# Side-chain choices in a minibinder against a Vibrio CSD protein

The target was a CSD domain-containing protein from Vibrio.

Target sequence: MAMSGRIVNWDEKHGCGLIRSDATKEQIFFHITDMDVEALPPYITERVAFELETDFSGCGLAQHITPII

Starting binder sequence: GSKADQLLEEIHRLYMEDVKLYRKIPSPDGIKIAKKLLKQIEIHAKKLDAIEEEAKKLPPGERKMVLFILNRVKNKSKEMGRMARRKLKELEAQ

Every structure and every effect on binding described here was predicted by computation rather than measured.

## Helix 1 and helix 3 along target residues 34–40

The first candidate carried R23→Q in helix 1, where the binder's arginine hydrogen-bonded to the backbone of target V37, E38 and L40. It was predicted to bind more tightly and became the incumbent, the design on which further substitutions were made. Q23 kept the bonds to V37 and L40, and binder F68 gained contact with target L61. A shorter, neutral side chain may have satisfied this backbone at less cost in flexibility.

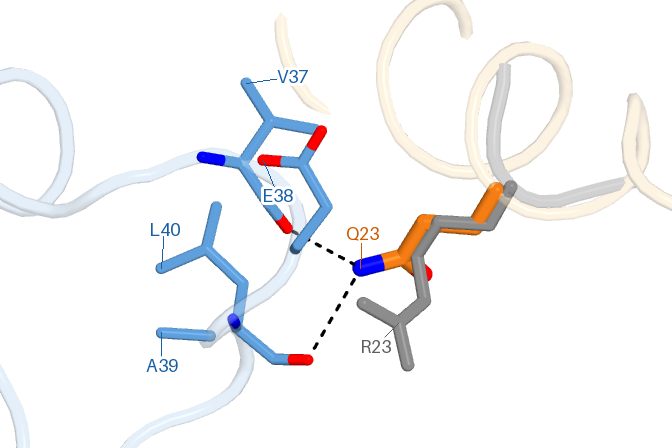
R23→Q beside target V37, E38 and L40, with the old side chain gray, the new one orange and target residues blue. Each close-up shows one of several predicted models, with close polar atoms joined by dashes; the text goes by what most predictions agree on, which may be fewer bonds.

In helix 3, R72→E replaced the arginine that formed a salt bridge with target D34. Computed affinity moved sharply downward. The candidate could not be placed reliably on the target, plausibly because an attraction to D34 had become a repulsion between acids.

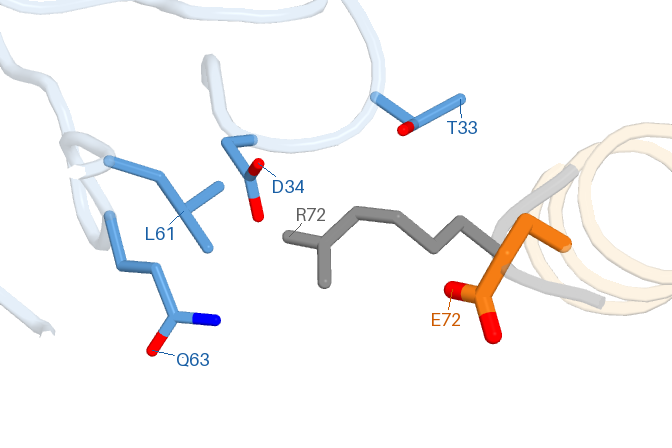
R72→E near target T33, D34, L61 and Q63.

Y22→Q removed a helix 1 ring that rested against target V37 and hydrogen-bonded to target E38. The change hurt predicted binding. Q22 still touched V37 but made no bond to E38, and it probably offered the valine less nonpolar surface.

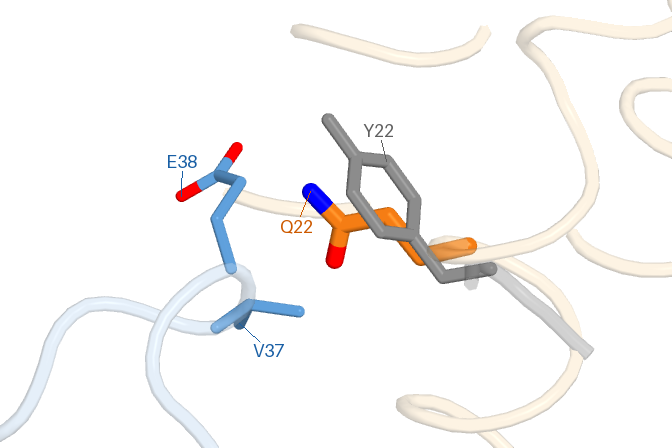
Y22→Q beside target V37 and E38.

## The two ends of helix 1

Q6→E added a charge at a binder position with no lasting target contact. Carrying it, the binder was expected to bind like the incumbent, which stayed in place. E6 did not engage the target either.

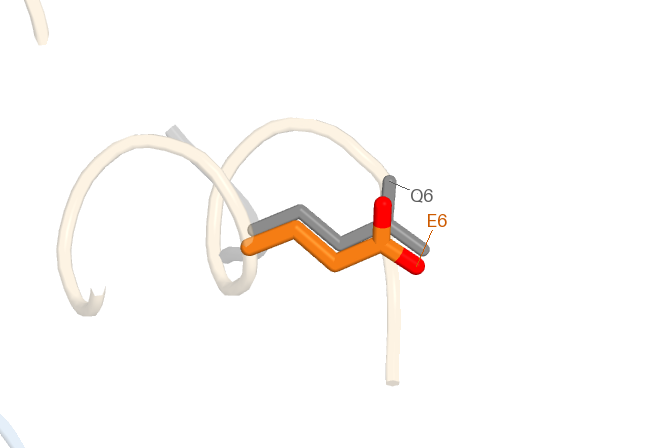
Q6→E, with no target residue close enough to draw.

The next candidate combined D5→E and Y22→F. Binder D5 had hydrogen-bonded to target H14, while Y22 had met target V37 and E38. Modelled binding was about as tight as the incumbent's, and neither substitution was kept. E5 lay against H14 and F22 against V37, without the hydrogen bonds. Set beside Y22→Q, this suggested that the ring mattered more than its hydroxyl, although compensation by E5 could not be excluded.

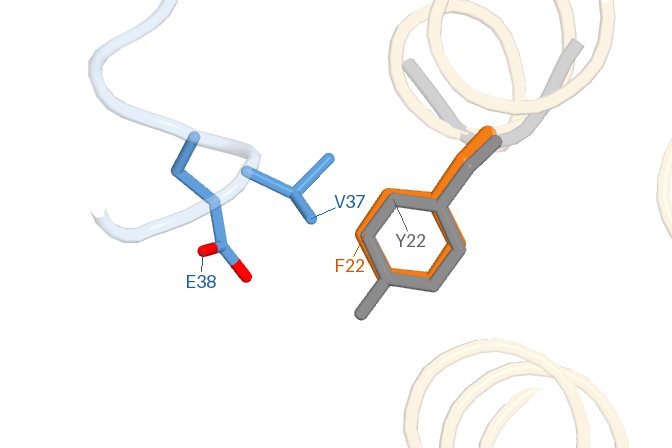
Y22→F beside target V37 and E38.

## Helix 3 and the target's aromatic patch

M65→F and R72→K were made together in helix 3. The methionine had no persistent target partner, and the arginine paired with target D34. Predicted affinity moved far upward, and this candidate became the incumbent. F65 settled against target F29 and F56, K72 preserved the salt bridge, and binder M16 lost contact with target I32. Burial of aromatic surface was an attractive explanation, but neither substitution was tested alone.

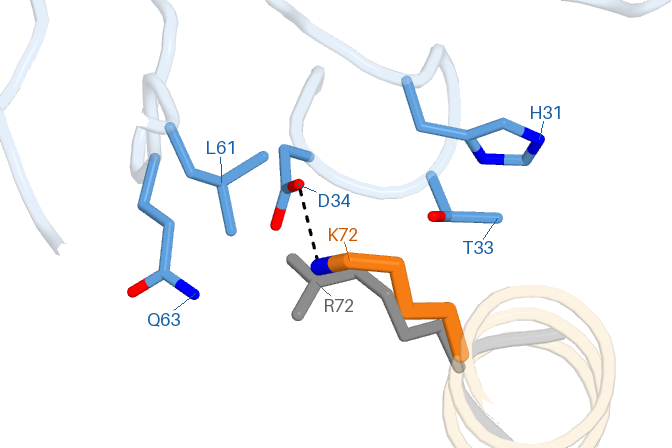
R72→K near target H31, T33 and D34.

K64→M and I69→Q altered binder residues that leaned on target F56 and H31, respectively. The pair badly hurt computed binding. Both contacts survived, and Q69 even added a hydrogen bond to H31, so the contacts did not explain the loss. Burying a polar amide in place of isoleucine may have been costly, though the removal of the lysine could also have mattered.

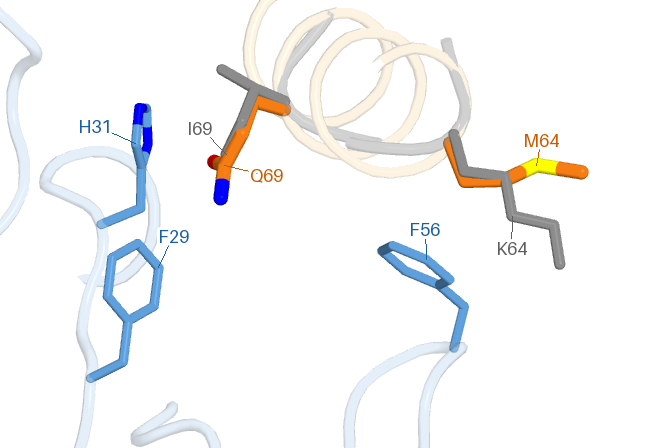
K64→M and I69→Q near target F29, H31 and F56.

## Around target D34 and the E12–H14 loop

Q6→E was tried again on the new incumbent, where the glutamine still lacked a regular target partner. The candidate was predicted to bind much like the incumbent and was not kept. As before, the glutamate formed no stable contact.

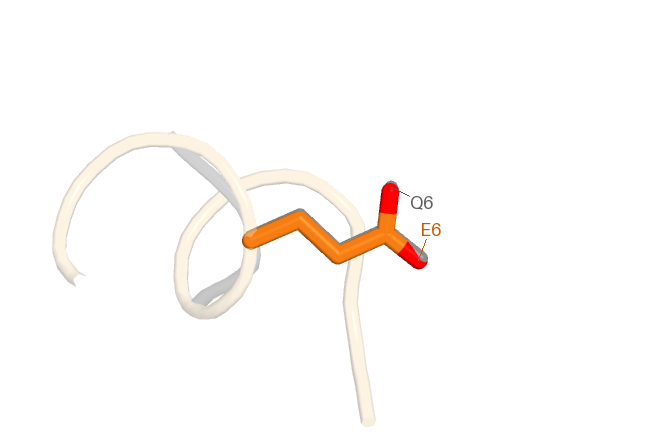
Q6→E on the binder, with no target residue within drawing range.

K72→Y exchanged the binder lysine that paired with target D34 for an aromatic residue. This candidate was modelled as binding far more loosely. No dependable bound arrangement emerged. Tyrosine, like glutamate earlier, lacked the positive charge shared by arginine and lysine, which pointed to a need for a cation opposite D34.

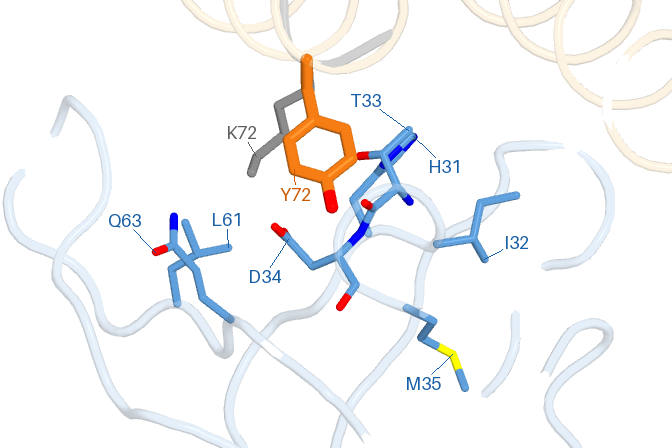
K72→Y laid onto the earlier design's pose, near target H31, T33 and D34.

L8→A shortened a helix 1 leucine that only grazed target H14. Under this substitution, expected affinity moved downward. A8 still brushed H14, but binder F65 lost its contact with target F29. The local contacts offered little explanation; the leucine may have helped to seat the binder as a whole.

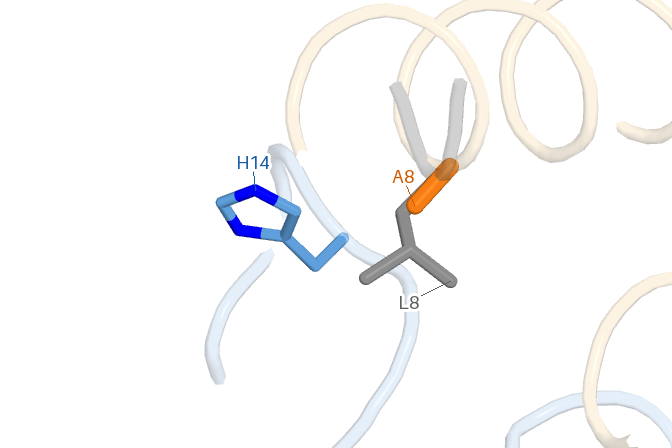
L8→A beside target H14.

F68→S and K76→M came together in helix 3. F68 had pressed against target F56, while K76 had lain along target T33 and hydrogen-bonded to the backbone of target M35. The combination severely hurt predicted binding. The binder's placement became too uncertain to assign contacts. Serine could not replace an aromatic face, nor methionine a hydrogen-bond donor, and either loss might have been responsible.

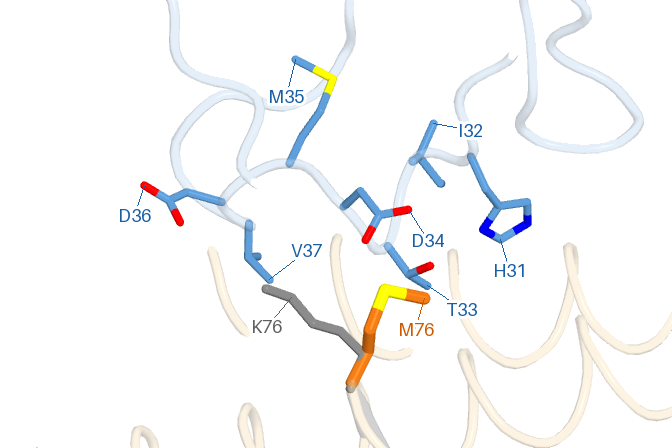
K76→M laid onto the earlier design's pose, near target T33, D34 and M35.

E9→D trimmed a binder glutamate that both lay against target K13 and formed a salt bridge with it. With aspartate, the binder was computed to bind worse than the incumbent. D9 retained the salt bridge and hydrogen-bonded to target H14, but its packing against K13 disappeared, as did that of binder H12 against target I32. Reach apparently mattered even when charge was conserved.

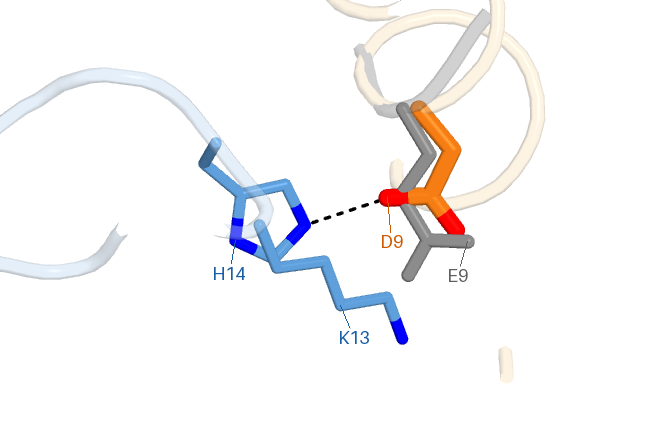
E9→D beside target K13 and H14.

H12→N changed a binder histidine that hydrogen-bonded to the backbone of target E12 and touched target K13, H14, G15 and I32. The candidate was predicted to bind more tightly and became the incumbent. N12 bonded to the backbone of both E12 and K13 and stayed against K13 and H14, while binder M16 regained target I32. The compact amide probably matched the loop's backbone better than the ring had.

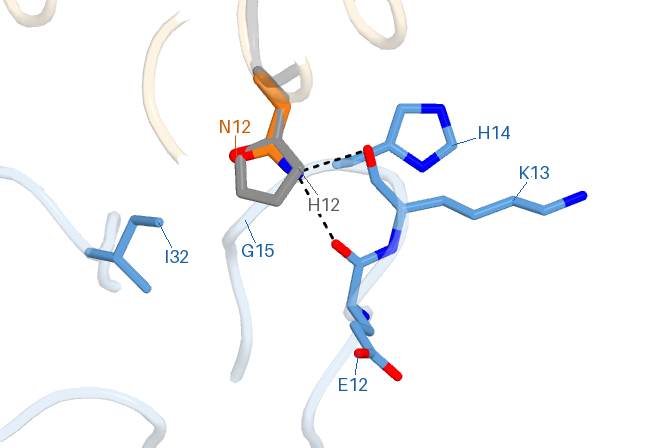
H12→N among target E12, K13, H14, G15 and I32.

## Target T33, F56 and the H14 edge

Y15→W enlarged a helix 1 ring that sat on target I32 and T33, and it came with K87→M at a helix 3 position without sustained target contact. Modelled affinity fell steeply. W15 touched target T33 and V37 but not I32, and M87 remained unengaged. Binder F68 gained target L61, while binder Y22 lost its bond to target E38. The bulkier ring may have shifted the fit, although its effect was not isolated.

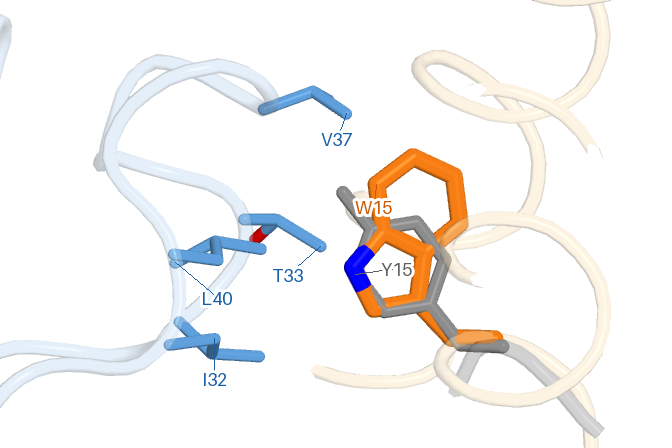
Y15→W near target I32, T33, V37 and L40.

D5→Y replaced the binder aspartate that hydrogen-bonded to target H14. The change was about neutral for predicted binding and was not carried forward. Y5 only skimmed H14, suggesting, as the candidate with E5 had, that this hydrogen bond contributed little.

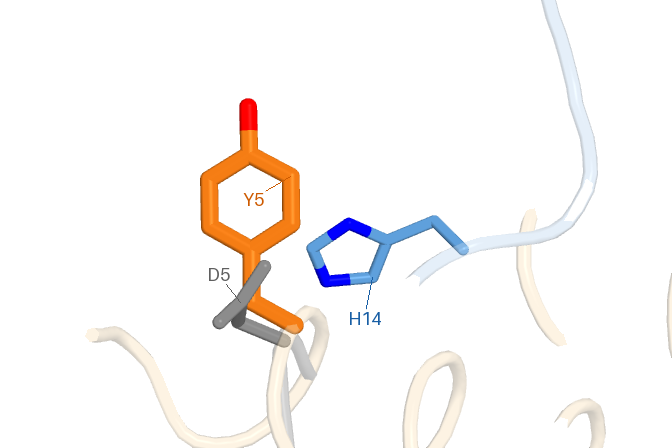
D5→Y beside target H14.

K76→H altered the binder lysine that ran past target T33 to the backbone of target M35. Carrying histidine, the binder was expected to bind worse than the incumbent. H76 still touched T33 but bonded to that residue's backbone instead of M35's, and binder Y22 lost its bond to target E38. Histidine probably lacked the reach of lysine, and it would also be largely uncharged.

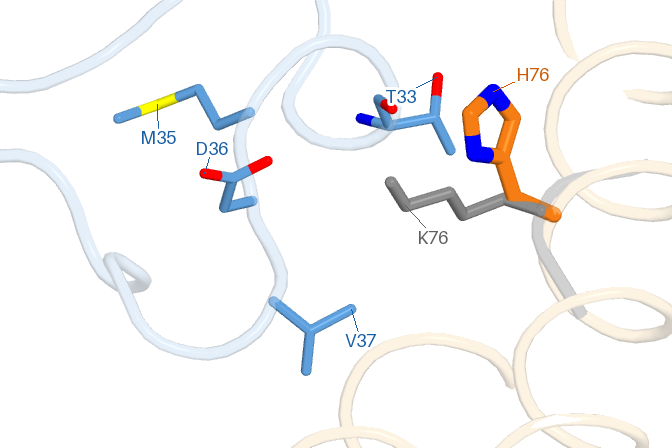
K76→H near target T33, M35, D36 and V37.

F68→Y and I69→V made conservative changes to binder residues resting on target F56 and H31, respectively. The candidate was computed to bind more loosely. Y68 touched target F56 and L61, V69 stayed on H31, and binder K72 gained target T33, while the bond from binder Y22 to target E38 disappeared. These contacts gave no clear cause; an awkwardly placed hydroxyl or the smaller volume of valine might have contributed.

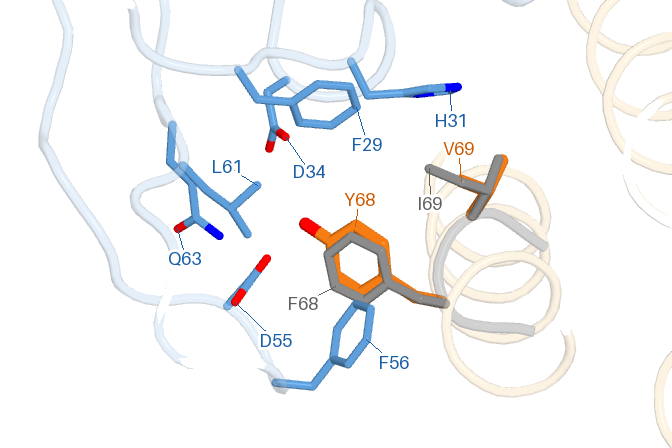
F68→Y and I69→V near target F29, H31, F56 and L61.

N12→H, a return to the starting residue, was paired with F68→T. Binder N12 had engaged the target's E12–H14 loop, and F68 had rested on target F56. Predicted affinity moved far downward. H12 resumed its former contacts, whereas T68 found no lasting partner. Histidine had already ranked below asparagine, and losing the ring at 68 probably added to that penalty.

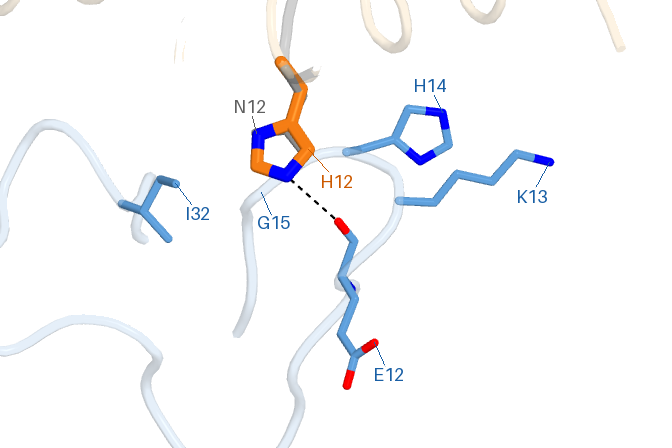
N12→H among target E12, K13, H14, G15 and I32.

V73→L lengthened a helix 3 residue in glancing contact with target H31 and T33. The substitution greatly hurt modelled binding. L73 brushed only T33, a difference that hardly explained the result. Leucine may have been too large for the space beside the binder's K72.

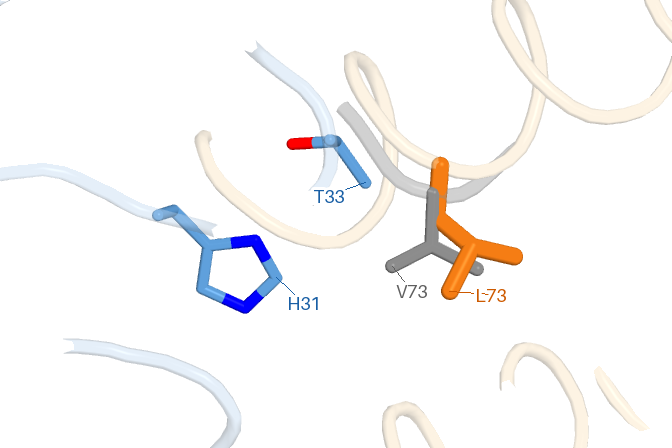
V73→L near target H31 and T33.

## The whole interface

The best design carried H12→N, R23→Q, M65→F and R72→K. It was predicted to bind far better than the starting design, and its interface was modelled with confidence.

Final binder sequence: GSKADQLLEEINRLYMEDVKLYQKIPSPDGIKIAKKLLKQIEIHAKKLDAIEEEAKKLPPGERKFVLFILNKVKNKSKEMGRMARRKLKELEAQ

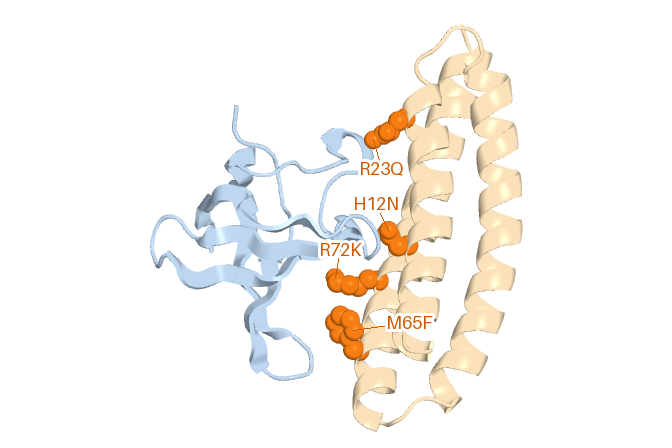
The final complex, with the target pale blue, the binder pale orange and the side chains that differ from the start as orange spheres.

On binder helix 1, the predictions favored neutral amides facing the target's backbone: N12 at target E12 and K13, and Q23 at target V37 and L40. Between them, binder Y15, M16, V19 and Y22 covered target I32, T33, V37 and L40, although positions 16 and 19 were never varied. An aromatic ring appeared to suit position 22, leucine was preferred to alanine at 8, and glutamate to aspartate at 9. Positions 5 and 6 tolerated the substitutions tried.

On binder helix 3, the predictions favored a positive charge at 72 opposite target D34, and a lysine at 76 long enough to reach the backbone of target M35. The preferred nonpolar face set binder F65 and F68 against the target's F29 and F56 patch, with binder K64 alongside and I69 on target H31. The evidence for this face came from paired substitutions, so the share of each residue remained uncertain.

The predictions argued against an acidic or aromatic residue at binder position 72, leucine at 73 and histidine at 76. With less certainty, they also disfavored tryptophan at 15, small polar residues at 68 and glutamine at 69. Several candidates gained a contact or a hydrogen bond and still ranked lower, so a new interaction alone was a poor guide to predicted affinity.